Mutations in a nanobody designed against enoyl-CoA hydratase

The target is enoyl-CoA hydratase from Actinomycetes: MSVVVDRDGPVTIVSIDRAEARNAVDHVHAAALTEAFEEFDKDDEASVAVLHGRGGVFCAGADLKAVARGEVNIGAPGEGPAGMGPTRLLLSKPVIAAVDGYAVAGGLELAIWADLRVADPGAVFGVFCRRWGVPLIDGGTIRLPRLIGHSHALDMILTGRPVDAEEAHRMGLANRISAPGQALAEAVELARQLAGFPQVCMRQDRLSSYAQHDLPIGAAIGSEWQHGVVSLASDSVTGAGRFAAGAGRHGSFGGLEDA

The starting nanobody, numbered sequentially along its chain, is: QVQLQESGGGLVQAGDSLRLSCAASGRTSGIYSMGWFRQAPGKEREFVAASAAGTLYADSVKGRFTISRNNAKNTVYLQMNSLKPEDTAVYYCVALVVERDSDTGELVLTDYWGQGTQVTVSS

Backbone model:
Amino acid sequence: MSVVVDRDGPVTIVSIDRAEARNAVDHVHAAALTEAFEEFDKDDEASVAVLHGRGGVFCAGADLKAVARGEVNIGAPGEGPAGMGPTRLLLSKPVIAAVDGYAVAGGLELAIWADLRVADPGAVFGVFCRRWGVPLIDGGTIRLPRLIGHSHALDMILTGRPVDAEEAHRMGLANRISAPGQALAEAVELARQLAGFPQVCMRQDRLSSYAQHDLPIGAAIGSEWQHGVVSLASDSVTGAGRFAAGAGRHGSFGGLEDA
Amino acid sequence: QVQLQESGGGLVQAGDSLRLSCAASGRTSGIYSMGWFRQAPGKEREFVAASAAGTLYADSVKGRFTISRNNAKNTVYLQMNSLKPEDTAVYYCVALVVERDSDTGELVLTDYWGQGTQVTVSS
Repeated sequence: MSVVVDRDGPVTIVSIDRAEARNAVDHVHAAALTEAFEEFDKDDEASVAVLHGRGGVFCAGADLKAVARGEVNIGAPGEGPAGMGPTRLLLSKPVIAAVDGYAVAGGLELAIWADLRVADPGAVFGVFCRRWGVPLIDGGTIRLPRLIGHSHALDMILTGRPVDAEEAHRMGLANRISAPGQALAEAVELARQLAGFPQVCMRQDRLSSYAQHDLPIGAAIGSEWQHGVVSLASDSVTGAGRFAAGAGRHGSFGGLEDA
Repeated sequence: QVQLQESGGGLVQAGDSLRLSCAASGRTSGIYSMGWFRQAPGKEREFVAASAAGTLYADSVKGRFTISRNNAKNTVYLQMNSLKPEDTAVYYCVALVVERDSDTGELVLTDYWGQGTQVTVSS
């Protein structure tokens, strides 16, 4: 069993295919996921990825057997791969998680590493590792409060309680609830919609949004401008758009002429 | 409800091996995870091992104990090697079950506990 990569035009579908273990991610699958998303990020023909678990479960968490046997280690940030694989990456292109069944523990961390979540009505989210004292070390204590607010996030982190799709949607953890059994199909359709937009602008706005967390408001506005200049310089913004941004017919706008 | 039946406890000598099993019955479809806790006389109940997405062990048992699970039989096993007098305890099976609370309708993760099985390791 492995990580499977499929292509559907500008959409890359990355699937965890380990249903017998509820798509738990061990070090082999973590490395394969990392490689799959790094290859996606470099692929000029790919615009948006979808992350999915085959067999009705997104991911039930990390499989730590090899770590427990001392055969591999999870390295500190900058010293090796994350336990769930891609959760330490910031890609240049968007990822949508299609969530069926469990997205729990490290699986929750993998789901919230994606930019958006499309959840089946039967989806269940939770910090189930709370029960066993396994820490969140794949970004859960960072991304969860940024997505759903500190109060909702601490409720999930401290109690380890399950959250169903309807509640996940109300709190902002899930962006969409699909028709039953259609999470993957609806995530792919959303990915195709995103792939139809001007890609440089969308990708720069996405990166700008992630960057602002580290910045006071004045610096954040400056960072937003720098990302916006890249978009103005490189995409097919109309002459009216360049005129509105101050480019005018007589001169060039800073980075707009550098393409 | 989920019912848990432990077996395989007993009296052994230091250095011996013992294998515990715990079979789950009843409404087992919601079982997310199964594991083992133990309680020595006069001490707090402590975590031993769990079979969740993978396997987890307390530091005191790593390398000596191995947990395994047969999902088809809803049974978890604890292979205990190189037993020490300090391992003497009542060993409890636990199952974590995703279910709806019958009173509120809320989704909950419920802990079900077995009755325990005595393990005694003599020096």

All structures and binding changes here are computed predictions, not experimental observations.

What happens with L96->Y and L107->I, both in the nanobody's CDR3? This mutant is predicted to impair binding. Y96 lies against target R131 and W132 as leucine did, and I107 keeps target V124, P162 and D164 while adding V163. The contacts do not explain the decline, and the starting sequence remains the working design.

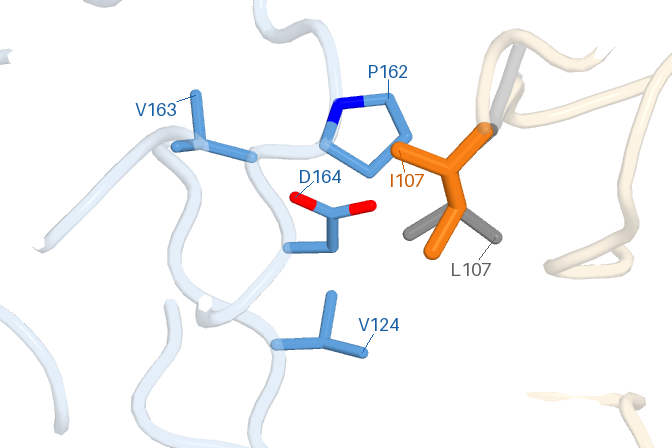
L107->I beside target V124, P162, V163 and D164, with the old side chain gray, the new one orange and target residues blue. The close-ups each come from a single predicted structure, whose polar contacts are dashed; the discussion ignores those that don't recur across predictions.

How does S33->F in CDR1 fare? It is predicted to destabilize the complex greatly. Serine hydrogen-bonds to target W132, whereas phenylalanine can only rest against it. Binder Y32 also loses its hydrogen bond to the backbone of target A60, suggesting that the bulky ring disturbs its neighbor.

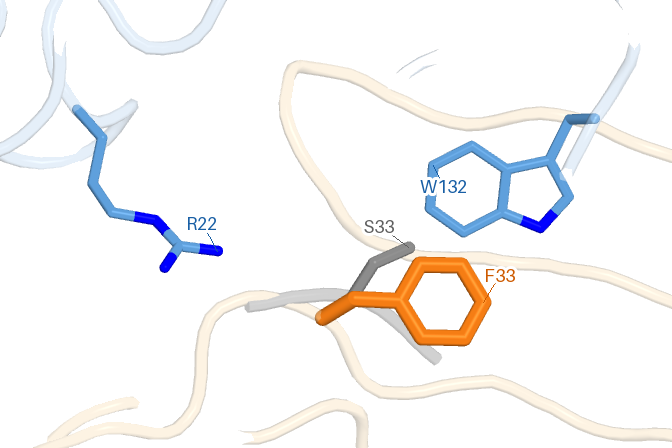
S33->F with target R22 and W132.

What about Y32->T in CDR1 with A53->L in CDR2? Binding is predicted to be severely impaired, and no reliable bound structure emerges. Y32 had packed against target Y102, V104 and F128, and A53 against target A60 and G61. Either removing the ring or crowding that target loop could be responsible.

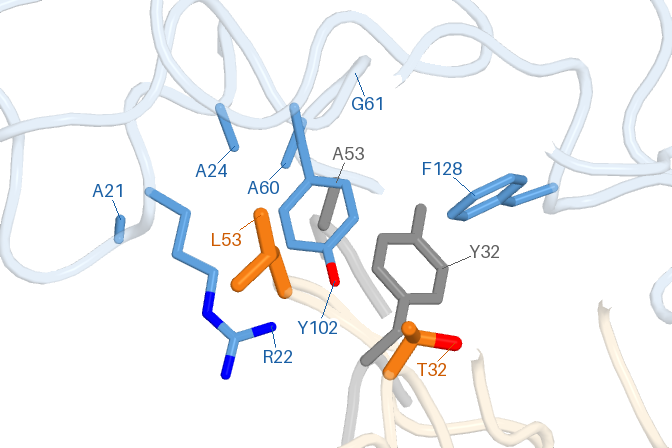
Y32->T and A53->L near target A60, G61, Y102 and F128.

What do V94->G and L107->A do in CDR3? They are predicted to destabilize the complex sharply, leaving its geometry uncertain. V94 had touched target W132, and L107 had covered target V124, P162 and D164. Both mutations remove nonpolar surface, a plausible cost that cannot be divided between them.

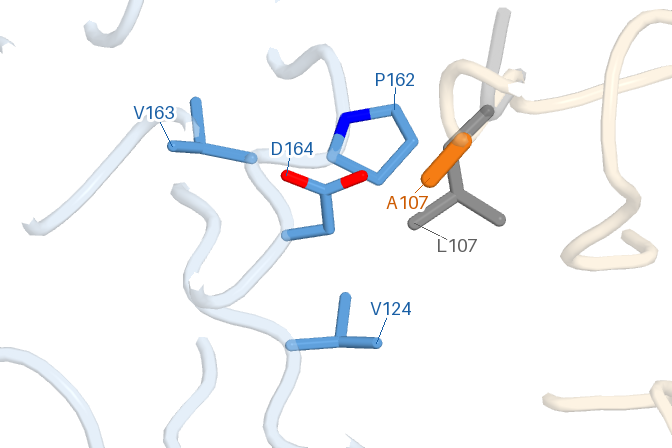
L107->A with target V124, P162, V163 and D164.

What does A53->G do alone? It is predicted to improve binding, and this mutant becomes the working design. Alanine pressed on target A60 and G61, while glycine only grazes target A21, R22 and A24. Binder T55 trades its contact with target K65 for a backbone hydrogen bond with target L64, which binder L56 now touches too. Glycine's small size and flexibility probably let CDR2 settle closer, outweighing the loss of binder S33's hydrogen bond to target W132.

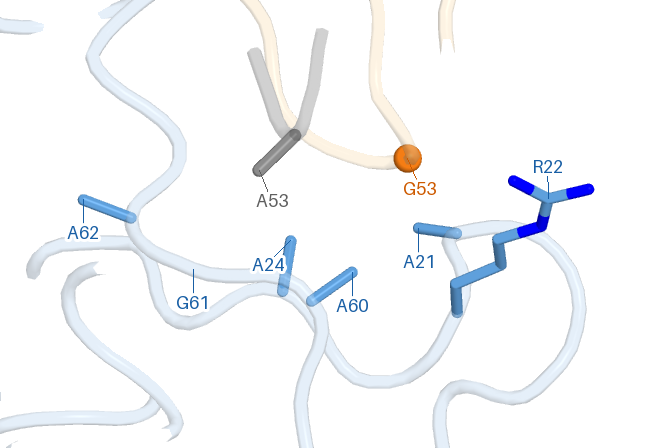
A53->G near target A21, R22, A24, A60 and G61.

How do Y32->N and, in CDR2, L56->F compare with that design? The pair is predicted to impair binding heavily. N32 retains the backbone hydrogen bond to target R22 and the contact with F128, but loses target A60, Y102 and V104. F56 keeps target L64 and V134 but leaves W132. Either loss could matter, and binder T55's new bond to target K65 does not compensate.

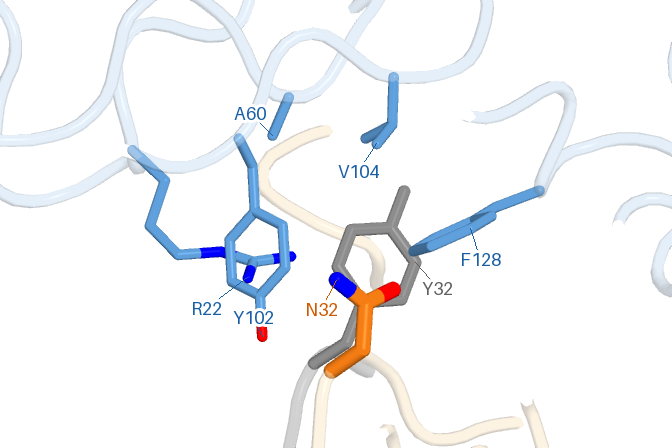
Y32->N with target R22, A60, Y102, V104 and F128.

What follows from I31->L in CDR1 and A52->D in CDR2? Predicted binding is essentially unchanged, and neither mutation is kept. Binder residue 31 bonds to target R22 through its backbone, which leucine does equally well, and residue 52 only skims the target before and after. Binder Y32 loses its hydrogen bond to target A60, hinting that this bond is dispensable.

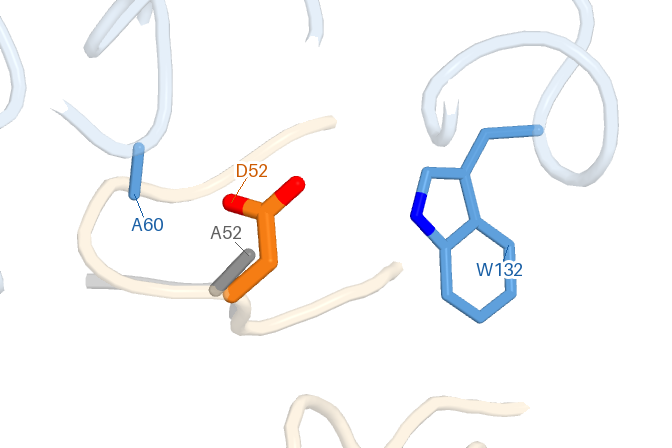
A52->D with target A60 and W132.

And T55->N in CDR2 with L96->E? This mutant is predicted to destabilize the complex. E96 keeps leucine's contacts and adds a salt bridge to target R131 and a hydrogen bond to W132. However, N55 gives up threonine's hydrogen bonds with target D63 and L64 and merely touches K65. That loss, or the cost of stripping water from glutamate, may outweigh the gains.

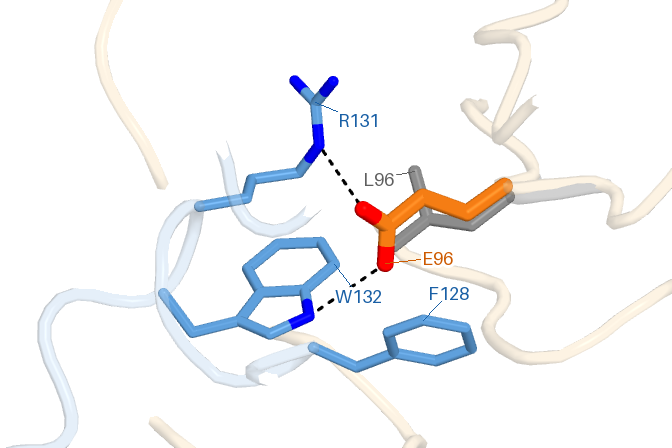
L96->E with target F128, R131 and W132.

What comes of G54->S in CDR2 with L96->A? The pair is predicted to impair binding greatly. Where glycine made only glancing contact, S54 gains a backbone hydrogen bond with target A62 and packs against D63. A96 keeps target R131 but no longer reaches W132. Serine may strain a turn suited to glycine, or the tryptophan may be left too exposed.

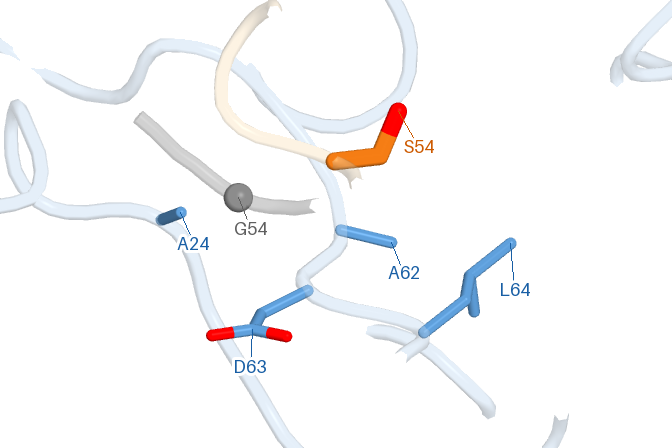
G54->S with target A24, A62, D63 and L64.

What is the effect of A50->P in CDR2? A large destabilization of the complex is predicted. Both residues touch target W132, and the only contact lost is between binder K62 and target A68. That explains little, though proline's rigid ring and missing backbone NH could distort the strand leading into CDR2.

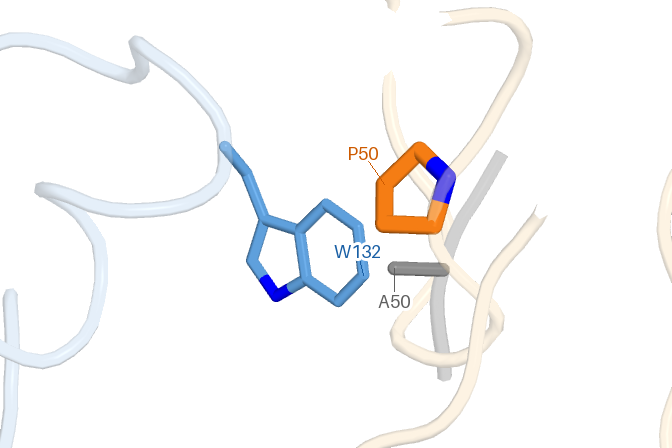
A50->P with target W132.

How does Y32->F fare with V98->L in CDR3? Together they are predicted to stabilize the complex, and both enter the working design. F32 lacks the hydroxyl that bonded to target A60, but keeps the backbone bond to R22 and the packing on Y102, V104 and F128, and now leans on R22 as well. The longer L98 stays on target Y102 and exchanges F128 for V124 and P162. Better coverage of this largely nonpolar patch is a likely reason, though neither mutation is tested alone.

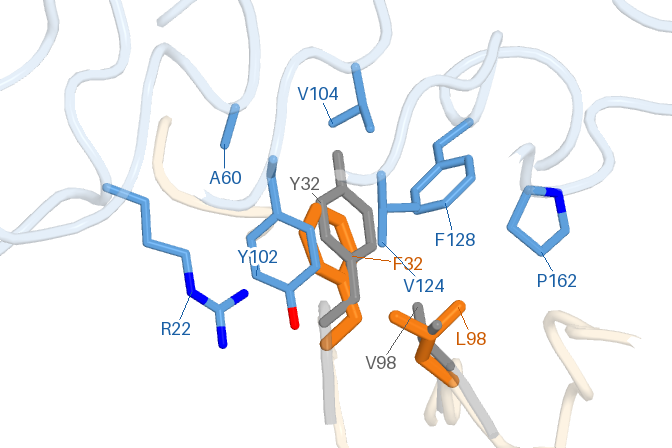
Y32->F and V98->L with target R22, Y102, V104, V124, F128 and P162.

What about G35->K in CDR1 with G53->R? They are predicted to impair binding drastically, and the nanobody cannot be placed with confidence. G35 had been just within reach of target W132, and G53 of target A21, R22 and A24. Long, positive side chains probably find no room, and R53 might also repel target R22.

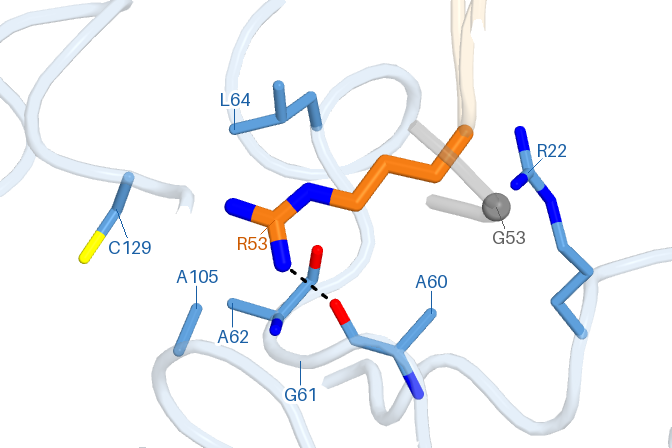
G53->R near target R22, A60, G61, A62 and L64.

What do I31->M and G54->N bring? The complex is predicted to be strongly destabilized. M31 makes a backbone hydrogen bond to target R22, which isoleucine only brushes in this working design. N54 bonds to the backbone of target A62 and packs on A62 and D63, but binder T55 loses its backbone bond to D63. As with serine, a side chain at 54 may upset CDR2, although both mutants carry another change.

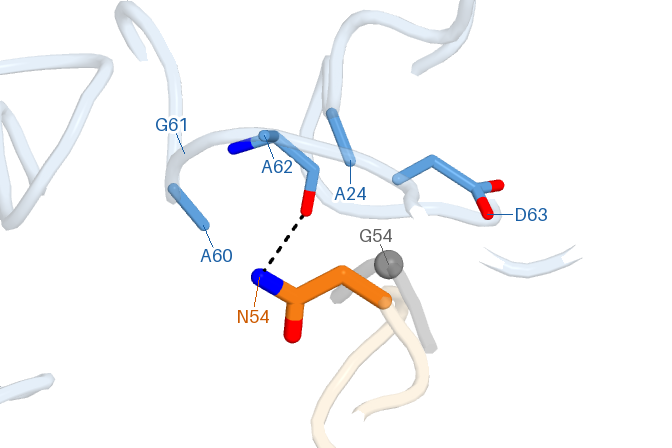
G54->N with target A24, A60, G61, A62 and D63.

What if F32->Y is combined with L107->N? Binding is predicted to be badly impaired, with no dependable bound arrangement. Tyrosine at binder position 32 reached target Y102, V104 and F128 in earlier designs, so suspicion falls mainly on N107, which puts a polar amide where leucine covered target V124 and P162.

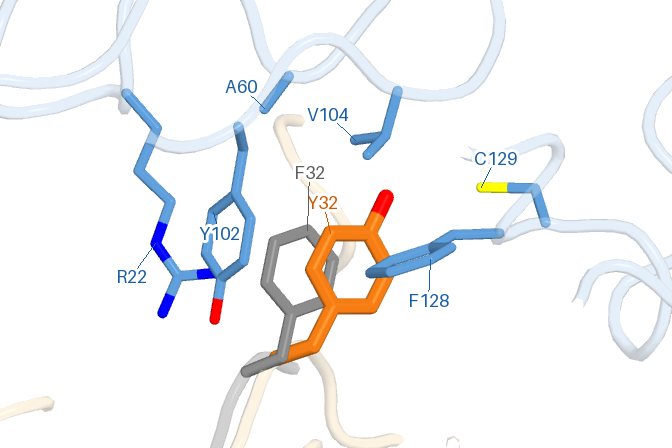
F32->Y with target R22, A60, Y102, V104 and F128.

How does F32->L do alone? It is predicted to impair binding by a wide margin. Leucine preserves the backbone bond to target R22 and the contacts with Y102 and F128, but loses the packing against R22 and V104. New contacts with target A68 elsewhere do not make up for it, suggesting that this site needs a ring's breadth.

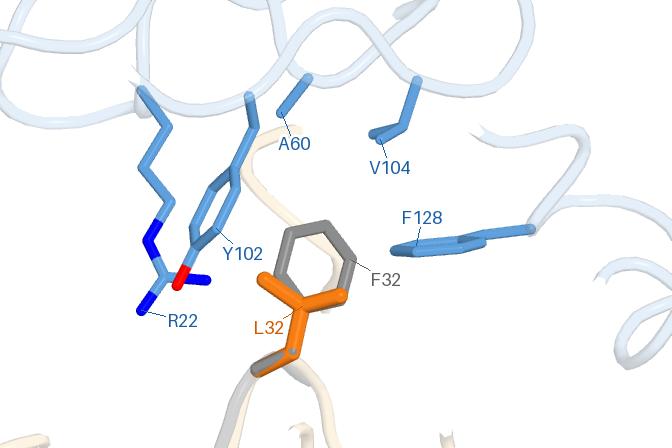
F32->L with target R22, A60, Y102, V104 and F128.

What results from V94->I with L96->A? This mutant is predicted to improve binding and becomes the working design. V94 by now has no steady target contact, but the longer I94 reaches target W132. A96 withdraws from W132 while still touching target R131, and binder D111 gains a contact with that arginine. Since A96 also appeared in a much poorer mutant, the gain may depend on I94 taking over at the tryptophan.

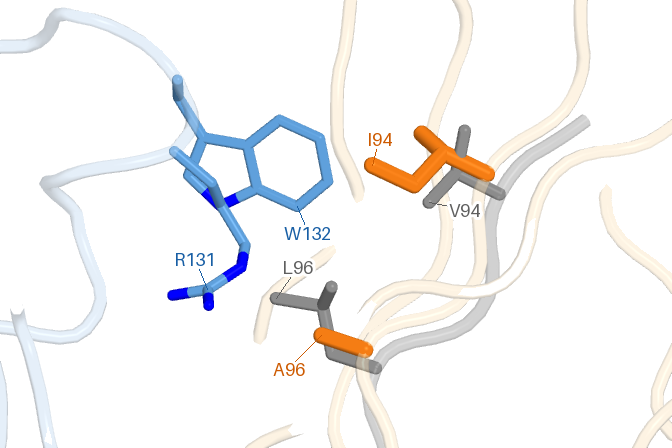
V94->I and L96->A with target R131 and W132.

What does F32->V do? It is predicted to destabilize the complex, so F32 stays. Like leucine, valine keeps the backbone bond to target R22 and touches Y102 and F128, but no longer packs against R22 or V104. Again, a smaller aliphatic side chain seems unable to span the site.

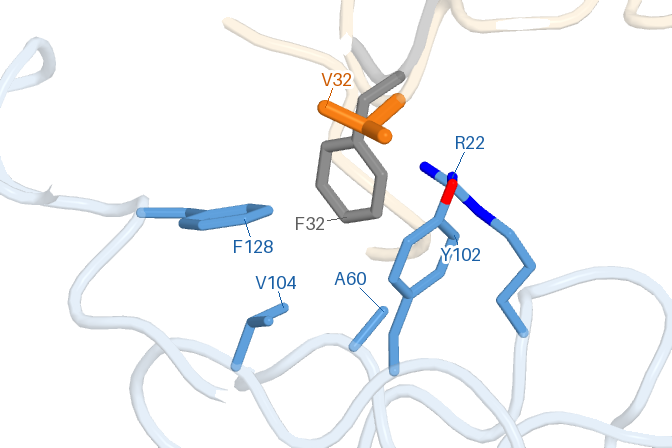
F32->V with target R22, A60, Y102, V104 and F128.

The best design overall carries Y32->F, A53->G, V94->I, L96->A and V98->L, and is predicted to bind far better than the start, with a confidently modelled interface. Its sequence is: QVQLQESGGGLVQAGDSLRLSCAASGRTSGIFSMGWFRQAPGKEREFVAASAGGTLYADSVKGRFTISRNNAKNTVYLQMNSLKPEDTAVYYCIAAVLERDSDTGELVLTDYWGQGTQVTVSS

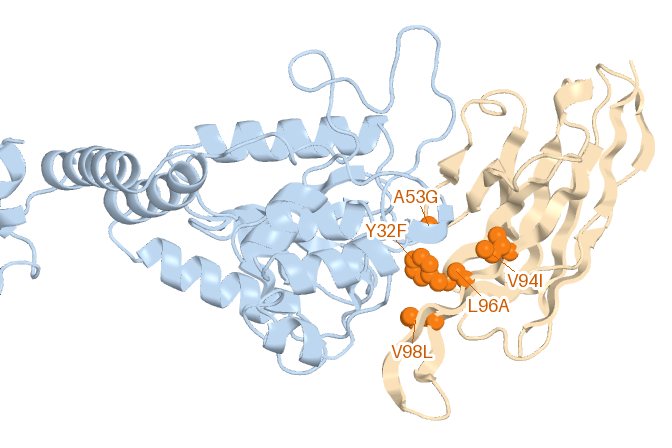
The final complex, with the target pale blue, the binder pale orange and side chains that differ from the start as orange spheres.

What does this target want from a binder? The predictions favor nonpolar side chains around target W132, supplied by binder F37, F47, A50, L56 and I94, with A96 beside them on target R131. They favor an aromatic ring at binder position 32 to span target R22, Y102, V104 and F128, and leucines at binder positions 98, 107 and 109 over the patch around target P162. In CDR2 they favor glycines at 53 and 54, with T55 hydrogen-bonding to target D63 and L64. Salt bridges from binder R100 to target D164 and from binder D111 to target R131 complete the modelled interface, though neither is tested directly.

The predictions argue against phenylalanine at binder position 33, proline at 50 and smaller side chains at 32. Less directly, since those mutations come in pairs, they discourage bulk at 35, 53 and 54 and small or polar residues at 107. An added hydrogen bond or salt bridge does not by itself signal better predicted binding.